Binding an IS3 family transposase with a nanobody

The nanobody covers two helical stretches of an IS3 family transposase and the loop between them, a surface that mixes acidic side chains with aromatic rings and isoleucines. None of these binders has been made or assayed; structures and outcomes alike are computed.

Target sequence: NTDRPYQKLCTDISEFRYGNYDINHRVYLSPIMDLFSGEIISYNISSHPNMNCVMKPLKEVIQLLKDLPYRTTIHSDQGAQYQSHIWQKELKKNKIFQSMSRKGNCIDNSPMESFFHIMKAEIMDCNYDFKEDLISSMKIWIDYYNNHRIKTKLGGKSPVQYRKLSA

Starting nanobody: QVQLQESGGGLVQPGGSLRLSCAASGFTFSNHNMYWVRQAPEKGLEWVSTISNSGAFTYYKESVKGRFTVSRDNAKNTLYLQMNSLKPEDAAQYYCATGAMTGDQLEIRYRGQGTQVTVSS

Modelled complex:
């Protein structure tokens, strides 16, 4: 339960495939979602599923959090990236609480799973021949989601509209 | 060989309508987002509209929103632009294109030779 931006965030990684769908035709999306409105406040798209893939959006979010009068919680699943020493050390350094769901407990994963499901349903209906085209569509869709996609639970507002009106 | 062939341009009075077509060949049309761009004399290329590979999403430059409609028929490998309520500032060479948007900028991969739209009384 959140009543203001940046109280509780969640993150996960999802794989998108293009071309002939082999190991060399994949990109990974690592978004950070603010559970207040469902807004994607930072993300990274990379063809390299390394620690930098998840650390880059985390560092961007840390800049957003530095002047807050309260500590933020970041939630994830039990993925290896989020159990790594590098990830956990960065969270501790910046006084961010870490939360992880247990395997098989899907209640707290629901917003991010819904986000990936809707995104894939809408942009992966056809294939992409080139990585850059897929990445372009992903970026366009996230902008649409944040600024123009109306959500019933937000009273008919987009995530960004909801955040801005919560003053 | 990738080919994009625009057609449907012409001379029209202000307030008139034109429908542009772009026939595509030499690539898997349904695997590409498509774009309309235009170029007026002594000006650079200007993005007009975007349509996603499946046609699920469309976007428009603000000055044409509500007047222009982009569509595609993936079974016929054809991209369309319906232009209504044409204004003198819409006069330009219109190109269909493939590519990728980076921020506000379209990086063109392929484009056709274009079709001319002229708006005058």
């Amino acid at each position: 339960n959140t009543d203001r931006p940046y109280q509780k965030l969640c993150t996960d990684i999802s794989e998108f495939r293009y071309g002939n769908y082999d190991i060399n035709h994949r990109v990974y999306l690592s978004p950070i979602m603010d559970l207040f409105s469902g807004e994607i406040i930072s993300y990274n798209i990379s063809s390299h599923p390394n620690m930098n893939c998840v650390m880059k959006p985390l560092k961007e979010v840390i800049q957003l959090l530095k002047d807050l009068p309260y500590r933020t919680t970041i939630h994830s699943d039990q993925g290896a990236q989020y159990q790594s020493h590098i990830w956990q050390k960065e969270l501790k350094k910046n006084k961010i609480f870490q939360s992880m769901s247990r395997k098989g407990n899907c209640i707290d994963n629901s917003p991010m799973e819904s986000f990936f499901h809707i995104m894939k349903a809408e942009i992966m209906d056809c294939n992409y021949d080139f990585k850059e085209d897929l990445i372009s569509s992903m970026k366009i869709w996230i902008d649409y989601y944040n600024n123009h996609r109306i959500k019933t639970k937000l009273g008919g507002k987009s995530p960004v509209q909801y955040r801005k009106l919560s003053a | 060989q990738v080919q994009l062939q625009e057609s449907g341009g012409g001379l029209v009075q202000p307030g008139g309508s034109l429908r542009l077509s772009c026939a595509a060949s030499g690539f898997t049309f349904s695997n590409h987002n498509m774009y309309w761009v235009r170029q007026a004399p002594e000006k650079g290329l200007e993005w007009v509209s975007t349509i996603s590979n499946s046609g699920a999403f469309t976007y428009y430059k603000e000055s044409v929103k509500g007047r222009f409609t982009v569509s595609r028929d993936n079974a016929k490998n054809t991209l369309y632009l319906q232009m209504n309520s044409l204004k003198p500032e819409d006069a330009a060479q219109y190109y269909c294109a493939t590519g990728a948007m980076t921020g506000d900028q379209l990086e063109i991969r392929y484009r056709g030779q274009g079709t001319q739209v002229t708006v005058s009384s």

Numbering is sequential along each chain and follows no antibody scheme. Each round mutates the parent, the best nanobody so far, in its binding loops (CDR1 to CDR3).

1. What happens to binding when the nanobody carries S54→N and A56→K? Result: Predicted binding improves greatly. In CDR2, S54 only grazes the target and A56 makes no lasting contact. N54 hydrogen-bonds to target D125 and the E122 backbone, while K56 forms a salt bridge with D125. Both plausibly suit this acidic patch, and both carry forward.

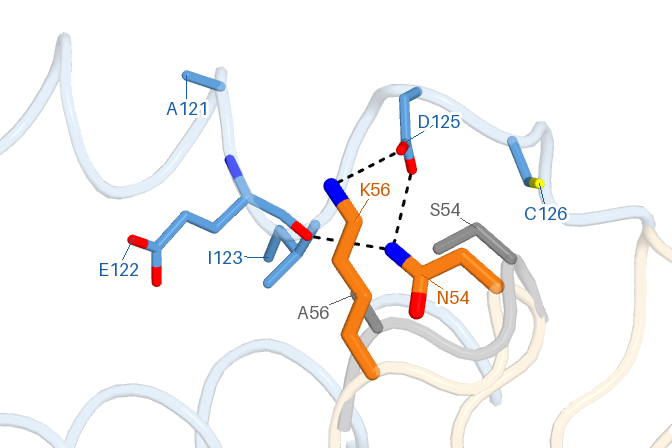
S54→N and A56→K, with old side chains gray, new ones orange, and target residues including E122 and D125 blue. The close-ups each come from a single predicted structure, whose polar contacts are dashed; the text goes by what most predictions agree on, which may be fewer bonds.

2. Is binding lower or higher after N53→P and M101→V? Result: Much lower, by prediction. In the parent, N53 hydrogen-bonds to the backbone of target N127, and the M101 backbone bonds to target S136. The variant cannot be placed reliably, but proline's inability to donate a hydrogen bond may contribute.

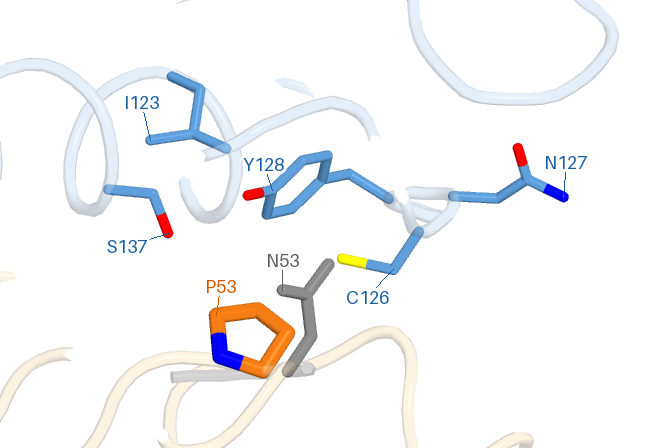
N53→P beside target C126, N127 and Y128.

3. Would Y59→F and G99→V help or hurt the interaction? Result: They are predicted to hurt badly. F59 loses the tyrosine's contact with target I140, while V99, like the glycine, only brushes target D133. Other contacts shift in all three loops, and neither mutation can be singled out.

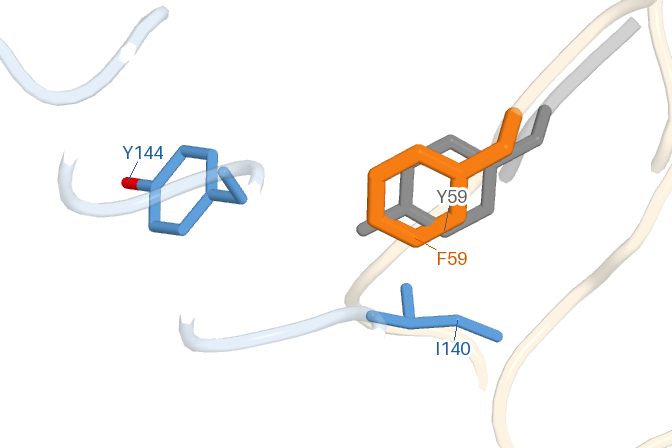
Y59→F beside target I140 and Y144.

4. Do F57→T and Y59→G damage the interface? Result: Yes, modelled binding suffers severely. The parent's two CDR2 rings cover target E122, I140, W141 and Y144. No dependable pose emerges without them, probably because the small replacements leave this largely hydrophobic patch bare.

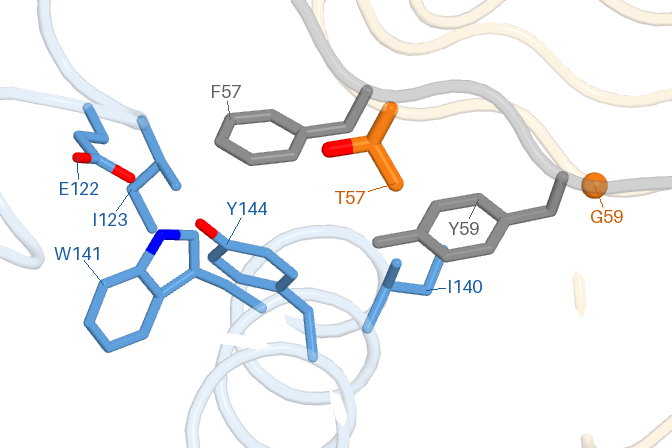
F57→T and Y59→G near target I140, W141 and Y144.

5. Tighter or looser binding after N53→W and A100→S? Result: Far looser, as computed. The parent's N53 nestles against target C126 and Y128, and its A100 rests on target E132. The variant's placement is uncertain; tryptophan may be too bulky to fit beside the target's loop.

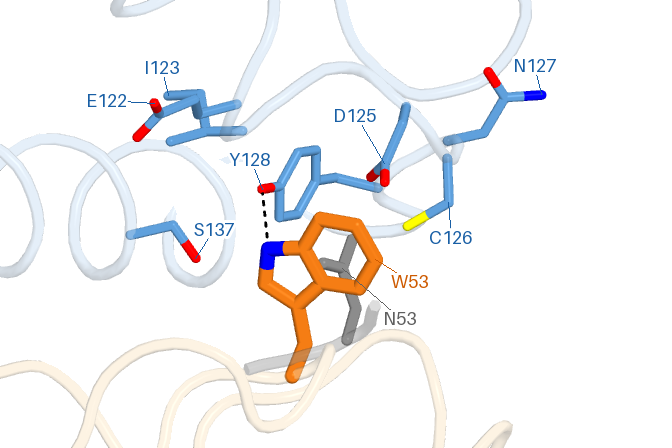
N53→W beside target C126, N127 and Y128.

6. How does binding respond to H32→Y and Q105→K? Result: Predicted binding improves, and both mutations join the parent. Like the histidine, Y32 in CDR1 hydrogen-bonds to target D129 and lies against F130. Neither residue at binder position 105 holds a steady contact, so the contacts leave this gain unexplained.

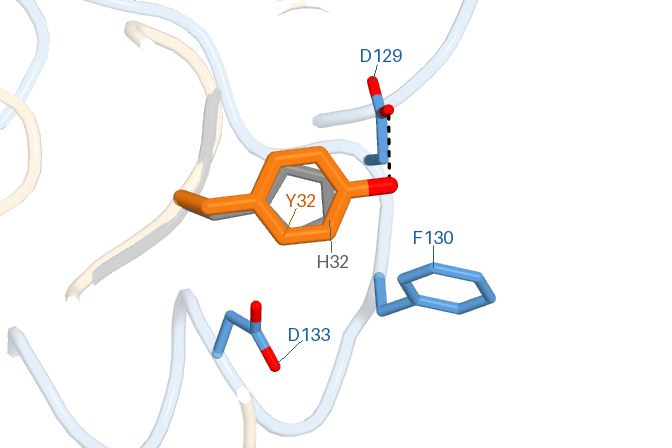
H32→Y beside target D129, F130 and D133.

7. Is affinity lower or higher after S52→I? Result: Predicted affinity is much higher. S52 has no stable partner, whereas I52 presses against target I123, S137 and I140, probably burying hydrophobic surface. CDR1 also gains backbone hydrogen bonds, although a few contacts disappear, including the salt bridge from binder R109 to target D133. This variant becomes the parent.

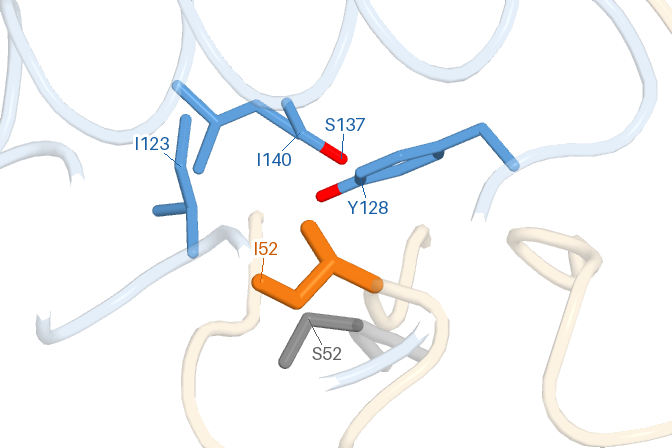
S52→I among target I123, Y128, S137 and I140.

8. Would N33→R and A100→R help or hurt? Result: They hurt computed binding greatly. The parent's N33 hydrogen-bonds to target D133 and S137, and its A100 touches target E132. No trustworthy pose is found, suggesting that two long arginines fit poorly despite the nearby acids.

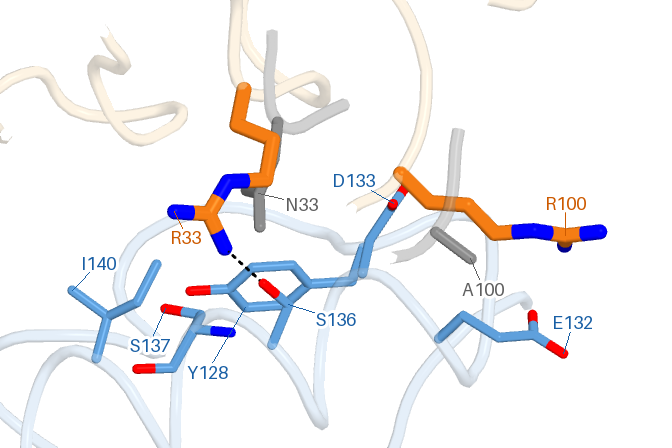
N33→R and A100→R near target E132, D133 and S137.

9. Does N53→F damage the interface? Result: Yes, binding is expected to suffer heavily. The parent's N53 hydrogen-bonds to target Y128 and the backbone of C126 and N127. Phenylalanine's ring can make none of these bonds, which may explain why this single mutation leaves no settled pose.

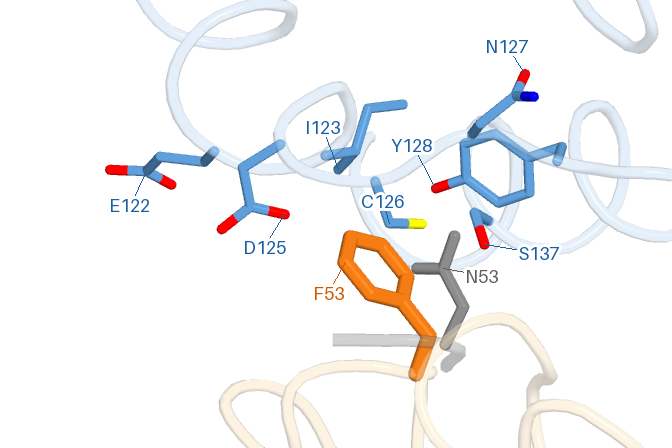
N53→F beside target C126, N127 and Y128.

10. Tighter or looser after N54→R? Result: Much looser, by prediction. Binder N54 bonds to target D125 and the E122 backbone. Arginine could in principle pair with either acid, yet the variant has no reliable placement, so fit seems to matter more than charge here.

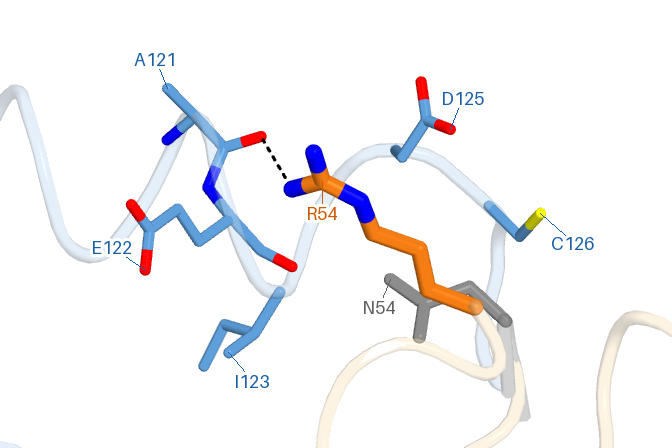
N54→R beside target E122, D125 and C126.

11. What happens when the binder carries N53→L and R109→V? Result: Modelled binding deteriorates sharply, with no convincing pose. Leucine is close to asparagine in size but lacks the amide that bonds to the target's loop. Removing R109, which leans on target F130, may also contribute.

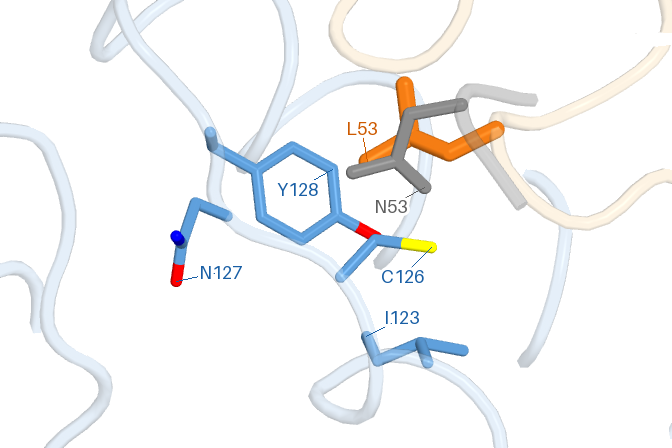
N53→L beside target C126, N127 and Y128.

12. Is binding lower or higher after S30→F and Y59→F? Result: Lower, as computed. F30 settles against target C126, which S30 only skims, but binder N53 loses its bond to that residue's backbone. Binder F59 and T50 both lose touch with target I140. These losses apparently outweigh the new packing and a restored R109 salt bridge.

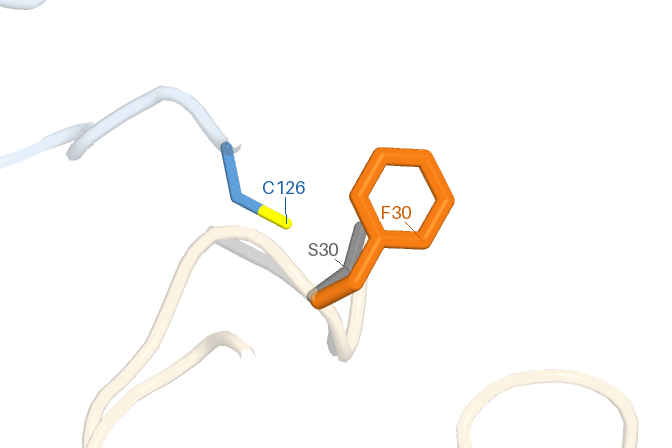
S30→F beside target C126.

13. Would Y32→R and N33→F help or hurt the interaction? Result: They are expected to hurt greatly. R32 gains a salt bridge with target D129, but F33 trades the asparagine's hydrogen bonds for packing against target Y128, D133 and S136. Binder I52 loses contact with target I123 and S137, perhaps displaced by the ring.

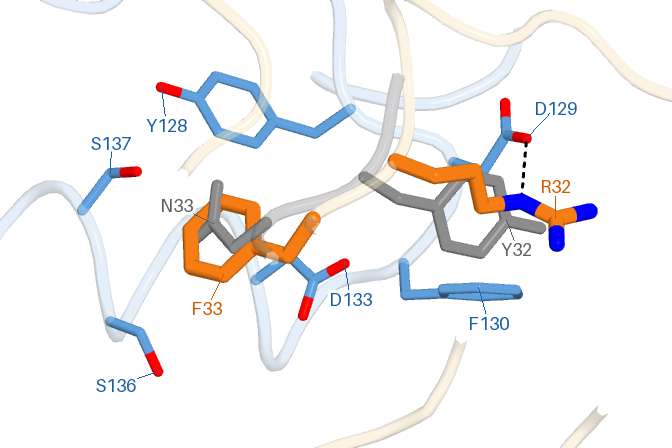
Y32→R and N33→F near target Y128, D129 and D133.

14. Do N54→M and G99→H damage the interface? Result: Yes, predicted binding falls steeply, and the pose is uncertain. Methionine cannot reproduce N54's hydrogen bonds to target E122 and D125, and histidine adds bulk near target D133. Either could be responsible.

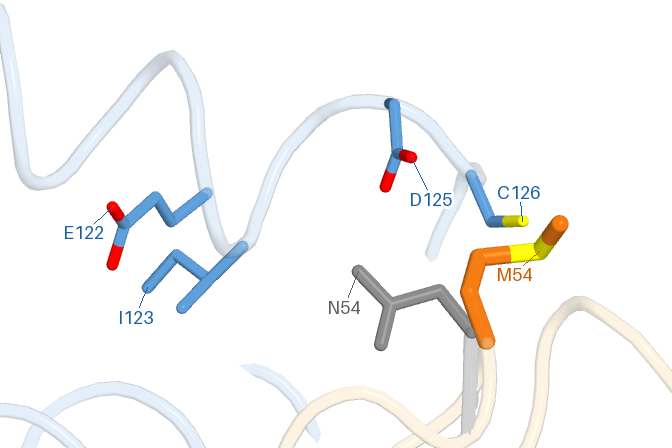
N54→M, laid onto the parent's pose, near target E122 and D125.

15. Tighter or looser binding after N31→H? Result: Neither, really; the prediction is about level. H31 keeps the asparagine's packing against target N127 and D129 and a hydrogen bond to D129, though not the backbone-to-backbone one. Either polar side chain seems to serve, and the parent keeps N31.

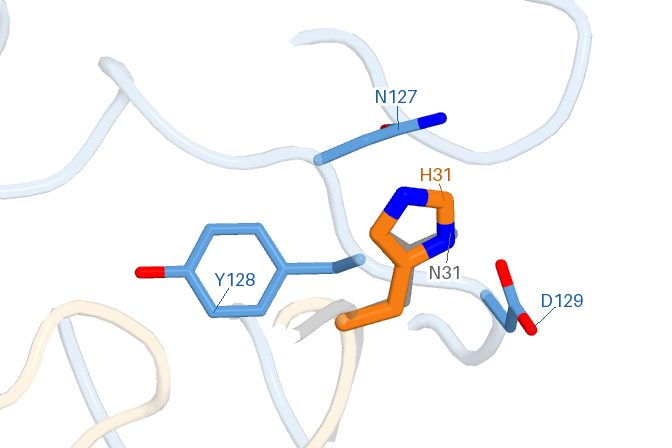
N31→H beside target N127, Y128 and D129.

16. What happens to binding with S30→K and N33→D? Result: It is predicted to deteriorate greatly. K30, like the serine, hardly reaches the target. D33 bonds to target Y128 instead of D133 and S137, possibly because D133 repels its negative charge, and binder I52 loses contact with target I123.

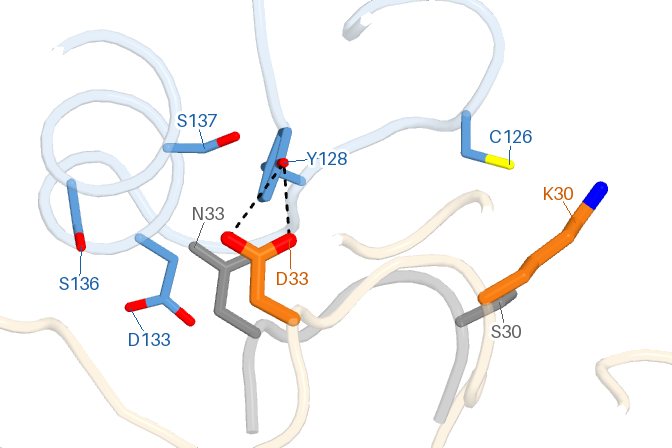
S30→K and N33→D near target C126, Y128, D133 and S137.

17. Is binding lower or higher after F57→S and G99→I? Result: Far lower, as modelled, with no dependable pose. Serine removes the ring that lies against target E122, I123, W141 and Y144, while isoleucine may crowd target D133. Their effects cannot be separated.

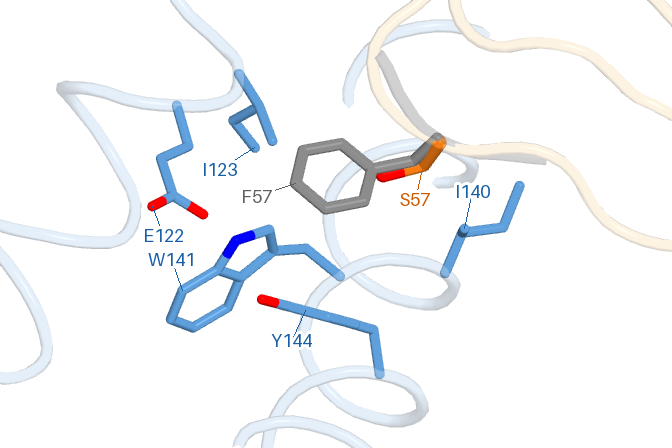
F57→S, laid onto the parent's pose, near target I123, W141 and Y144.

The best design overall comes from round 7. It carries H32→Y, S52→I, S54→N, A56→K and Q105→K, and is predicted to bind far better than the start.

Final nanobody: QVQLQESGGGLVQPGGSLRLSCAASGFTFSNYNMYWVRQAPEKGLEWVSTIINNGKFTYYKESVKGRFTVSRDNAKNTLYLQMNSLKPEDAAQYYCATGAMTGDKLEIRYRGQGTQVTVSS

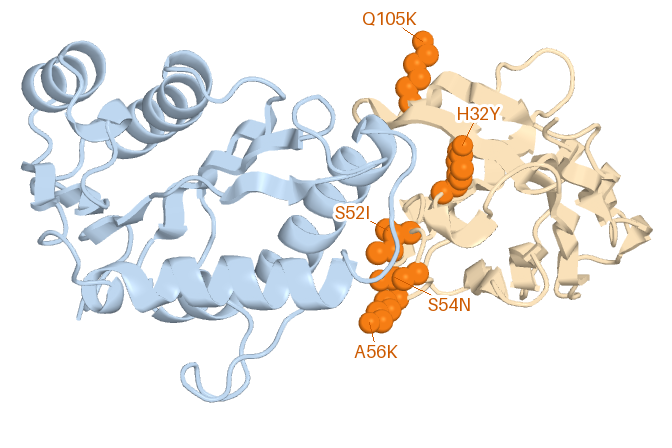
The final complex, with the target pale blue, the binder pale orange and side chains that differ from the start as orange spheres.

Against this target, the predictions favor an interface carried mainly by CDR2 and CDR1. The patch formed by target I123, I140, W141 and Y144 calls for hydrophobic cover: isoleucine at binder position 52, supported by a single mutation, and the rings of F57 and Y59, supported only by paired ones.

Along the target's loop and acidic residues, the predictions favor compact hydrogen-bonding side chains, namely asparagines at binder positions 33, 53 and 54. Alongside them, K56 pairs with target D125, Y32 meets target D129 and F130, and position 31 accepts asparagine or histidine.

The predictions disfavor nonpolar replacements at binder position 53, long side chains at 54, and bulky or charged ones at 33. Variants that enlarge G99 also fare poorly, though always with a second mutation. Even on this acidic surface, added positive charge appears to be no substitute for a side chain that fits.